The target is the ubiquitin-like domain-containing protein from Galdieria.

Target sequence: MGIPLTCQGEVQAPRKGASLYVELWVTDEFGNRARFKLKRRCPLWVLFEAYCSRRKLTGDMKFLFAGREVSPLDTPEVLNMSDVDSLIALPQHCLVV

Starting antibody Fv, with each chain numbered sequentially: VH: QVQLVQSGAEVKKPGASVKVSCKASGYTLSSYFMHWVRQAPGQGLEWIGKINKYSGRTHFNQKFEDRATLTVDRSTSTVYMELSSLRSEDTAVYYCAKSGSGGLAYWGQGTTVTVSS VL: DIQMTQSPSSLSASVGDRVTITCRTSGNVGNKLAWYQQKPGKAPKLLIYNANNLADAVPSRFSGSGSGTDYTLTISSLQPEDFATYYCQHSGGGSGTFGGGTKVEIK

The two are predicted to dock like this:
């Protein structure tokens, strides 16, 4: 549960000043939440795969941050995410109203 | 607009392998899986499997698990389907297809694979 | 594995007819059922998703219904361009099994 997700091939010295890691929540349409820890430079598809694996989901999902669908290639650093930020996980066919 | 462009027709002998490519262009944020479906002459549609184009995770129809391989090249947005130990009954049109709105909304043009002596 | 049984396998109909095609599943698919139209030499076209939702640009004469293990595609007034083969598909879970197809021909 507290073990950070690993980005394959990422072996870099941490930069000074900022935390290397961020802890994010993923919340489904029913309010159920799961917590993940990952490097700030890790592409978000790593988080999405971990979420889908934990929840045993095999279909397409979409993930929202601040009301907008995020790219699987975005990173927490690029999106300026902070600890306790939350993404909303929805089935791909779900309407965003 | 999403477009799926497949590689050209193939003629193979029994026992050989075939590798069909599917290059995606256009953009959909939520569609992570590429599906493969085939259709033998005069027959119905048969689902082969799917691959998550980011993680490479695959799911297969049990019929094909031992012979089919799906791979992805993320740098070119290209997915590959390889079928080994070909038989004459593998003669078919092979399609790649991509999800949208809860079904397979985007389809490639099809690749004819002919397996004959 | 979910098996999909379409009926009838073929039918003959005239322009203007109401056409009904059924798809029975070996287990509950939770409305994760799609319908496709295919014309000779062309890739399939998505008509209906999640049992009863019309896909983009599909004429309103097409409708889907059903639940559990019994699903139906209806064409309320058959048009000349509707002569094709129709397939159902279980679109949920880790598989994508198709039905055997229903060929709709000119009477």
């Amino acid at each position: 549960m507290g073990i950070p997700l690993t980005c394959q091939g990422e072996v870099q010295a941490p930069r000074k000043g900022a935390s290397l890691y961020v802890e994010l929540w993923v919340t489904d349409e029913f309010g159920n939440r799961a917590r993940f820890k990952l490097k700030r430079r890790c592409p978000l598809w790593v988080l999405f795969e971990a979420y889908c694996s934990r929840r045993k989901l095999t279909g397409d999902m979409k993930f929202l941050f601040a009301g907008r669908e995020v790219s699987p290639l975005d990173t927490p650093e690029v999106l300026n995410m902070s600890d306790v930020d939350s993404l909303i996980a929805l089935p791909q066919h779900c309407l965003v109203v | 607009q999403v477009q799926l462009v497949q590689s050209g027709a193939e003629v193979k002998k029994p026992g050989a392998s075939v590798k069909v490519s599917c290059k995606a262009s256009g953009y959909t944020l939520s569609s992570y899986f590429m599906h493969w479906v085939r259709q033998a002459p005069g027959q119905g549609l048969e689902w082969i499997g799917k691959i998550n184009k980011y993680s490479g995770r695959t799911h297969f129809n049990q019929k094909f698990e031992d012979r089919a391989t799906l791979t992805v090249d993320r740098s070119t947005s290209t997915v590959y389907m390889e079928l080994s130990s070909l038989r004459s009954e593998d003669t078919a049109v092979y399609y790649c297809a991509k999800s949208g709105s809860g079904g397979l909304a985007y389809w490639g043009q099809g690749t004819t694979v002919t397996v004959s002596s | 594995d979910i098996q999909m049984t379409q009926s009838p396998s073929s039918l003959s109909a005239s322009v203007g007819d109401r056409v009904t095609i059924t798809c029975r599943t070996s287990g509950n698919v939770g409305n994760k059922l799609a319908w496709y139209q295919q014309k000779p030499g062309k890739a399939p076209k998505l008509l209906i998703y999640n049992a009863n939702n019309l896909a983009d640009a599909v004429p309103s004469r097409f409708s889907g219904s059903g639940s559990g293990t019994d699903y139906t595609l209806t064409i309320s007034s058959l048009q000349p361009e509707d002569f094709a083969t129709y397939y159902c598909q279980h679109s949920g879970g880790g598989s994508g099994t198709f039905g055997g197809g229903t060929k709709v021909e000119i009477k």

All structures and effects on binding described here are computed predictions rather than measurements.

## Candidate 1: heavy-chain Leu29

Serine goes in place of heavy-chain Leu29, a CDR-H1 residue that rests against Glu69 and Ser71 in a target loop. The candidate is predicted to bind worse than the starting Fv, which remains the working design. No reliable pose emerges, but serine may be too small to cover the surface that leucine does.

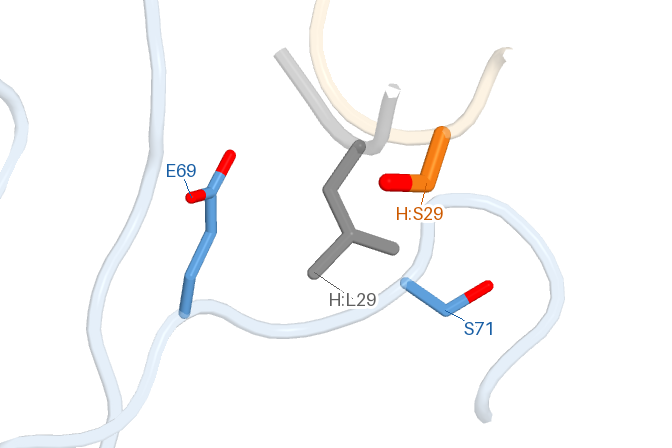
Serine (new side chain, orange) in place of heavy-chain Leu29 (old side chain, gray), with target Glu69 and Ser71 (blue). The close-ups each come from a single predicted structure, whose polar contacts are dashed; only those that persist from model to model count as bonds in the text.

## Candidate 2: heavy-chain Tyr54

The change is arginine in place of heavy-chain Tyr54 in CDR-H2, whose ring lies against target Trp45, Pro72 and Leu73. It is predicted to diminish binding and is dropped. The new contacts are uncertain, though a flexible, charged side chain is plausibly a poor match for this nonpolar patch.

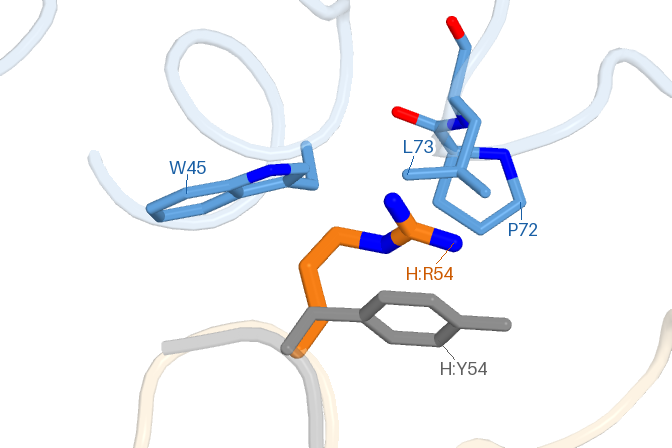
Arginine in place of heavy-chain Tyr54, overlaid on the earlier pose with target Trp45, Pro72 and Leu73.

## Candidate 3: heavy-chain Tyr54

Histidine goes in place of heavy-chain Tyr54, against the same patch. This candidate is expected to be a weaker binder, so tyrosine stays. Its pose is unresolved; the smaller, more polar ring probably buries less nonpolar surface.

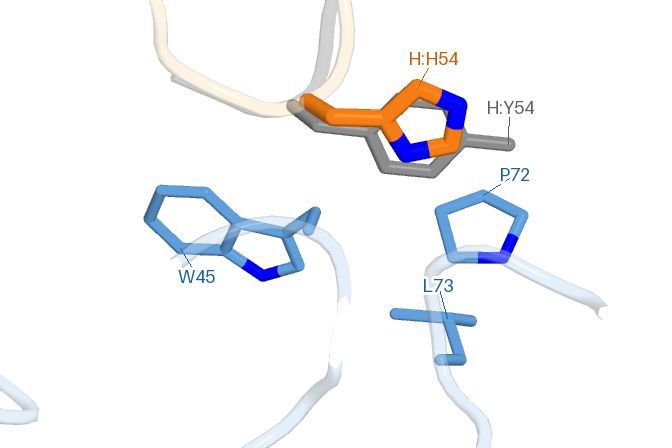
Histidine in place of heavy-chain Tyr54, overlaid on the earlier pose with target Trp45, Pro72 and Leu73.

## Candidate 4: heavy-chain Tyr54

Methionine in place of heavy-chain Tyr54 offers that patch a flexible, nonpolar side chain. The change is predicted to destabilize the complex and is set aside. There is no dependable structure, but the result suggests that hydrophobicity alone cannot replace a broad, flat ring.

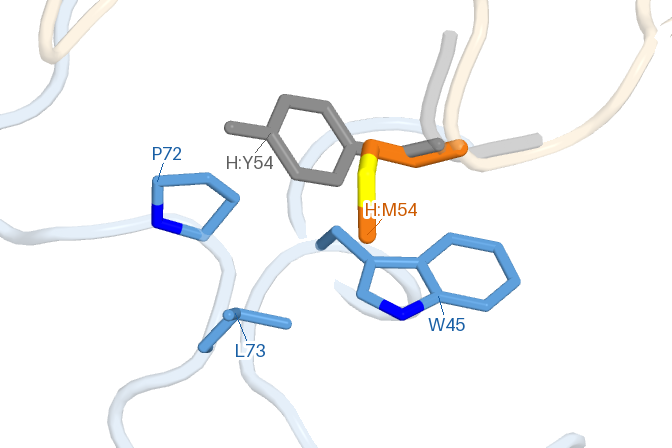
Methionine in place of heavy-chain Tyr54, with target Trp45, Pro72 and Leu73.

## Candidate 5: heavy-chain Leu29

This candidate has asparagine in place of heavy-chain Leu29, the residue lying against target Glu69 and Ser71. It is predicted to bind worse, and leucine stays. The binder cannot be placed with confidence. Asparagine is close to leucine in size, so its polar amide may simply offer a poorer packing surface.

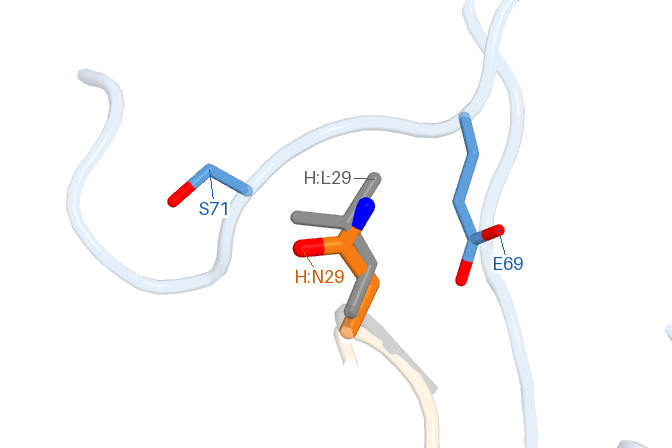
Asparagine in place of heavy-chain Leu29, with target Glu69 and Ser71.

## Candidate 6: heavy-chain Tyr54 and light-chain Gly94

Phenylalanine goes in place of heavy-chain Tyr54 on the nonpolar patch, and aspartate in place of light-chain Gly94 in CDR-L3, whose backbone hydrogen-bonds to target Thr58. The pair is predicted to diminish binding, and neither change is kept. With the pose uncertain, the cause could be the missing hydroxyl, the added bulk and charge in CDR-L3, or both.

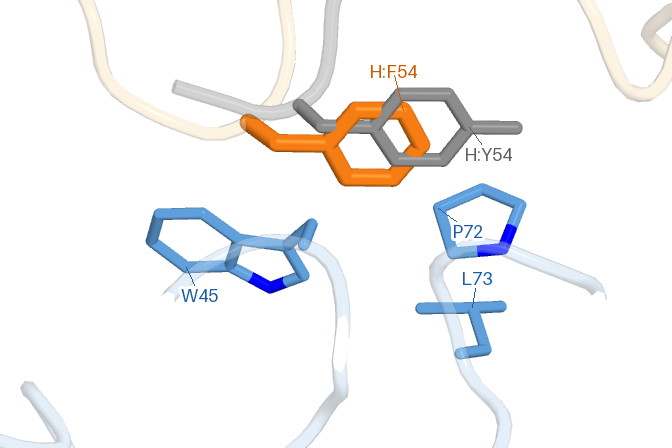
Phenylalanine in place of heavy-chain Tyr54, with target Trp45, Pro72 and Leu73.

## Candidate 7: heavy-chain Ser31

Tyrosine goes in place of heavy-chain Ser31 in CDR-H1, which only grazes target Asp60 and Gln92. The candidate is predicted to bind better and becomes the working design.

The ring packs against both target residues, and the tyrosine hydrogen-bonds to Gln92. Its longer reach apparently outweighs the loss of a backbone hydrogen bond between light-chain Gly93 and target Thr58.

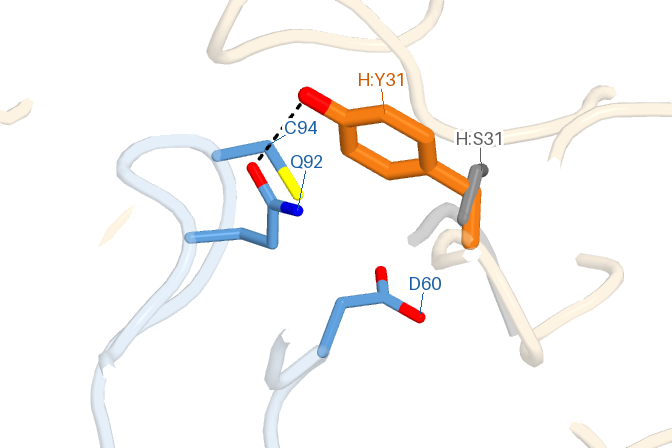
Tyrosine in place of heavy-chain Ser31, with target Asp60, Gln92 and Cys94.

## Candidate 8: heavy-chain Lys50

The change is threonine in place of heavy-chain Lys50 in CDR-H2, which hydrogen-bonds to the backbone of target Thr58. It is predicted to destabilize the complex severely, so lysine stays. No trustworthy pose is available, but threonine is probably too short to reach that backbone.

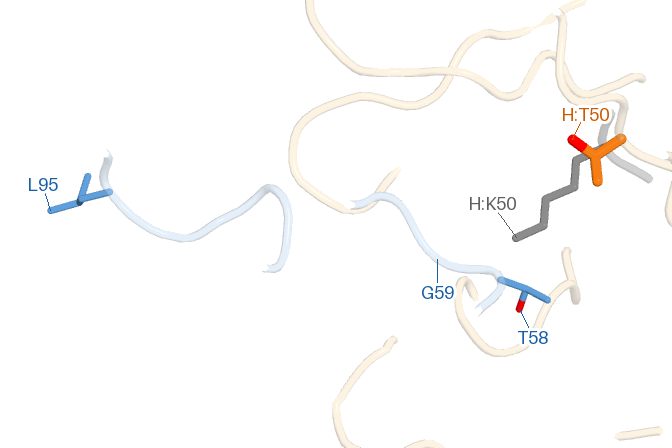
Threonine in place of heavy-chain Lys50, with target Thr58, Gly59 and Leu95.

## Candidate 9: heavy-chain Asn52

Arginine goes in place of heavy-chain Asn52 in CDR-H2, which makes only marginal contact with Glu49 on a target helix. This is predicted to boost binding greatly and is carried forward.

The arginine forms a salt bridge with target Glu49 and a hydrogen bond to the backbone of target Gly59, and the pose shifts. Heavy-chain Tyr31 gives up its packing on target Asp60 and its hydrogen bond to Gln92; it now lies against Trp45 and Phe48 and hydrogen-bonds to Glu49. Heavy-chain Ser30 loses its hydrogen bond to target Glu69. The gain likely reflects both the new charge pair and the reseated tyrosine.

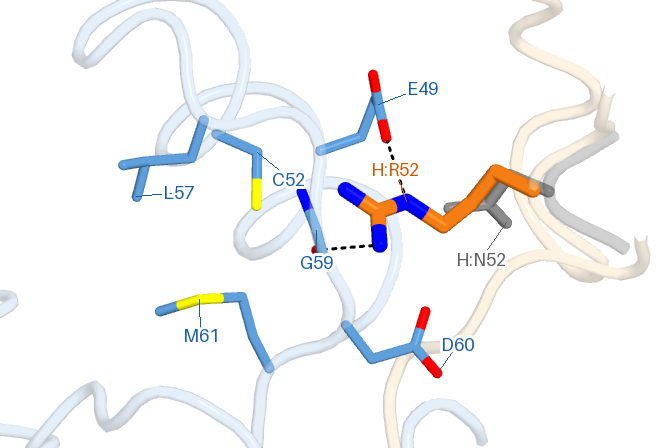
Arginine in place of heavy-chain Asn52, with target residues including Glu49, Gly59 and Asp60.

## Candidate 10: heavy-chain Tyr31

Phenylalanine goes in place of heavy-chain Tyr31. The tyrosine sits among target Trp45, Phe48, Glu49, Cys52, Met61, Phe63 and Pro72. It hydrogen-bonds to Glu49 and the Trp45 backbone, while its own backbone pairs with that of Met61. The candidate is expected to be a much weaker binder and is dropped.

Phenylalanine retains most of the packing but loses those hydrogen bonds and the contacts with target Cys52 and Met61. Heavy-chain Tyr32 also stops packing against target Asp60. The hydroxyl seems to anchor the ring in this pocket.

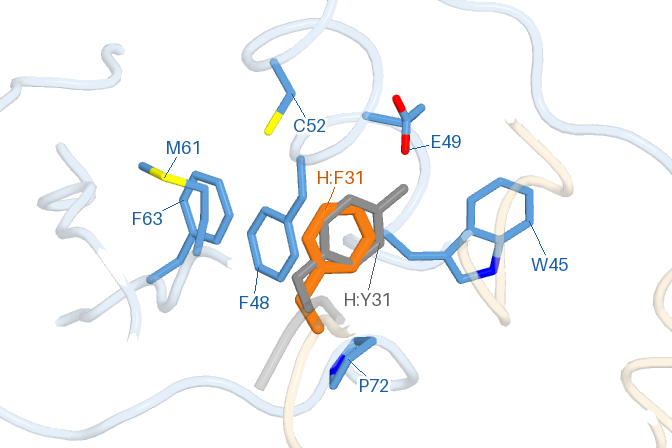
Phenylalanine in place of heavy-chain Tyr31, with target residues including Trp45, Phe48, Glu49 and Met61.

## Candidate 11: heavy-chain Arg57 and light-chain Gly93

Glycine goes in place of heavy-chain Arg57 in CDR-H2, which packs against target Glu49 and forms a salt bridge with it. Arginine also goes in place of light-chain Gly93 in CDR-L3, which just brushes target Thr58. The candidate is predicted to bind worse, leaving the working design as it is.

The glycine makes no lasting target contact, and the new arginine still only skims Thr58. The lost salt bridge is the likelier cause, though neither change is tested alone.

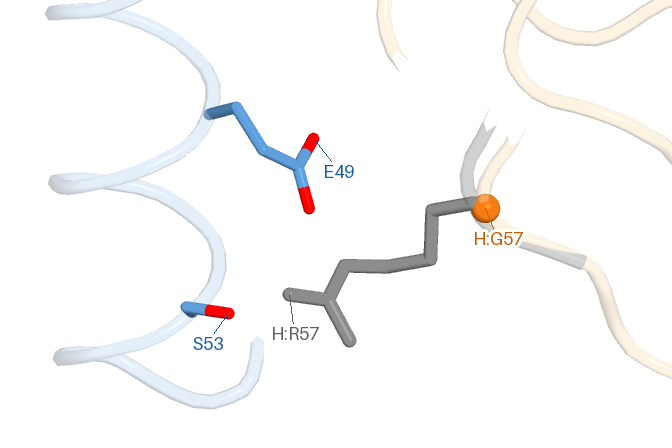
Glycine in place of heavy-chain Arg57, with target Glu49 and Ser53.

## Candidate 12: heavy-chain Leu29 and light-chain Lys32

Histidine goes in place of heavy-chain Leu29, beside target Glu69 and Ser71, and glutamate in place of light-chain Lys32 in CDR-L1, which has no consistent target contact. Together they are predicted to stabilize the complex, and both are kept.

Histidine packs against the same residues as leucine, while the glutamate remains unengaged. The ring may supply a packing surface that serine and asparagine lack, but the contacts do not explain the gain or show which change causes it.

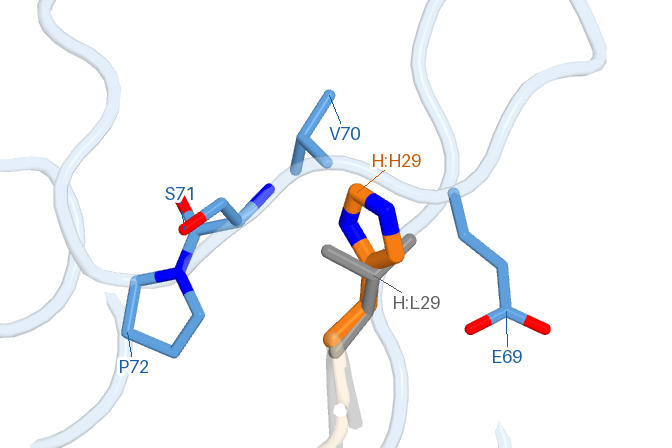
Histidine in place of heavy-chain Leu29, with target Glu69, Val70, Ser71 and Pro72.

## Candidate 13: heavy-chain Lys53 and light-chain Gly96

The changes are tyrosine in place of heavy-chain Lys53 in CDR-H2 and aspartate in place of light-chain Gly96 in CDR-L3. Neither old residue touches the target consistently. This candidate is expected to be a stronger binder and becomes the working design.

The new residues make no lasting contact either. Elsewhere, the backbones of heavy-chain Ser101 and target His93 gain a hydrogen bond, as do the light-chain Gly92 backbone and target Thr58. Heavy-chain Tyr32 and Arg74 lose their packing against target Asp60 and Trp45, respectively. The benefit may come indirectly through loop shape, and cannot be assigned to either change.

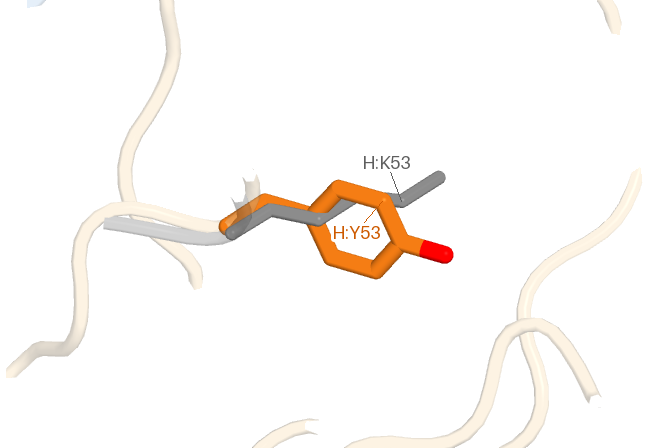
Tyrosine in place of heavy-chain Lys53, with no target residue near enough to show.

## Candidate 14: heavy-chain Ser55

Tyrosine goes in place of heavy-chain Ser55 in CDR-H2, which sits against target Trp45 and Glu49 and hydrogen-bonds to the latter. The change is predicted to diminish binding sharply and is discarded.

Tyrosine touches both residues but lacks the hydrogen bond. Heavy-chain Tyr31 also loses its packing against target Phe63, as does heavy-chain Arg57 against target Glu49. The large ring probably crowds a site that suits a small side chain.

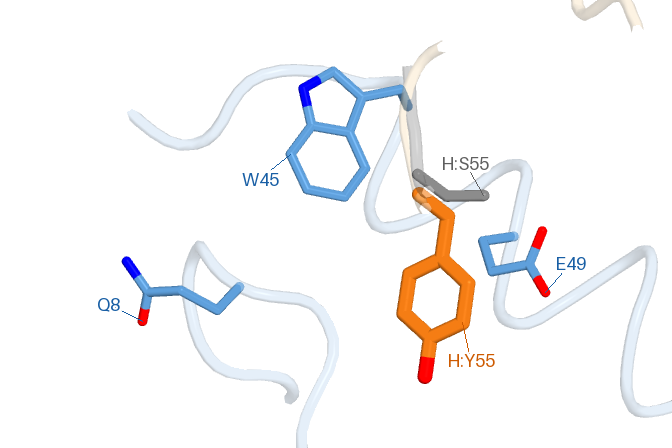
Tyrosine in place of heavy-chain Ser55, with target Gln8, Trp45 and Glu49.

## Candidate 15: light-chain Gly92

This candidate has tyrosine in place of light-chain Gly92 in CDR-L3, whose backbone hydrogen-bonds to target Thr58. It is predicted to bind about as well as the working design, which keeps its glycine. The tyrosine finds no stable target contact, suggesting that this particular hydrogen bond contributes little.

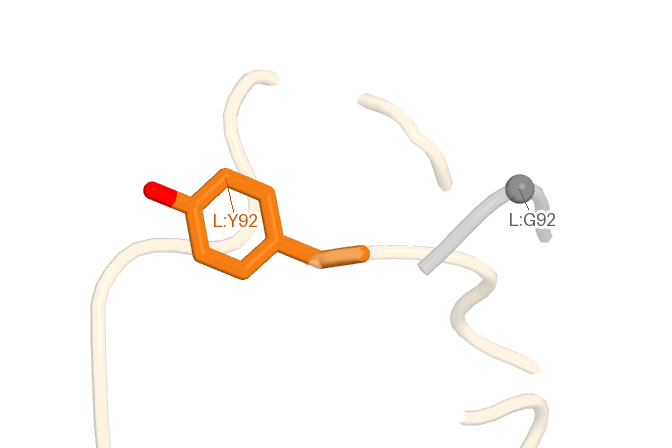
Tyrosine in place of light-chain Gly92, with the earlier binder overlaid on the new pose and no target residue near enough to show.

## The resulting design and what the target favors

Candidate 13 is the best overall. It has a confidently modelled interface and is predicted to bind far better than the starting Fv. Its retained changes are heavy-chain His29, Tyr31, Arg52 and Tyr53, and light-chain Glu32 and Asp96.

Final sequence: VH: QVQLVQSGAEVKKPGASVKVSCKASGYTHSYYFMHWVRQAPGQGLEWIGKIRYYSGRTHFNQKFEDRATLTVDRSTSTVYMELSSLRSEDTAVYYCAKSGSGGLAYWGQGTTVTVSS VL: DIQMTQSPSSLSASVGDRVTITCRTSGNVGNELAWYQQKPGKAPKLLIYNANNLADAVPSRFSGSGSGTDYTLTISSLQPEDFATYYCQHSGGGSDTFGGGTKVEIK

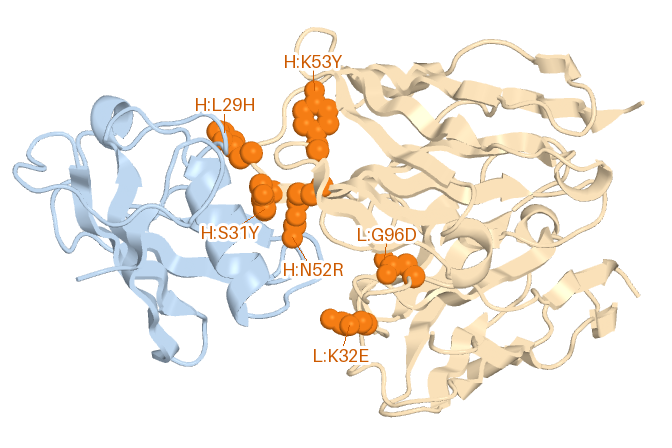
The whole final complex, with the target pale blue, the binder pale orange and the side chains that differ from the start as orange spheres.

The predictions favor an interface centered on heavy-chain contacts with the target helix bearing Trp45, Phe48 and Glu49. Heavy-chain position 31 calls for tyrosine, with its ring in the pocket and its hydroxyl available for hydrogen bonding. Target Glu49 is best met by arginine at heavy-chain 52, a small hydrogen-bonding serine at 55 and probably another arginine at 57.

Around that center, the predictions favor heavy-chain Tyr54 on the target's Trp45, Pro72 and Leu73 patch, and the long heavy-chain Lys50 reaching the target Thr58 backbone. Heavy-chain position 29 appears to need a packing surface such as leucine or histidine provides. The light-chain CDR-L3 glycines meet target Thr58 through their backbones, and no candidate that enlarges Gly92, Gly93 or Gly94 is predicted to bind better.

On the heavy chain, the predictions argue most strongly against removing the Tyr31 hydroxyl, shortening Lys50 or putting a bulky ring at 55. They also disfavor serine or asparagine at 29, and arginine, histidine or methionine at 54.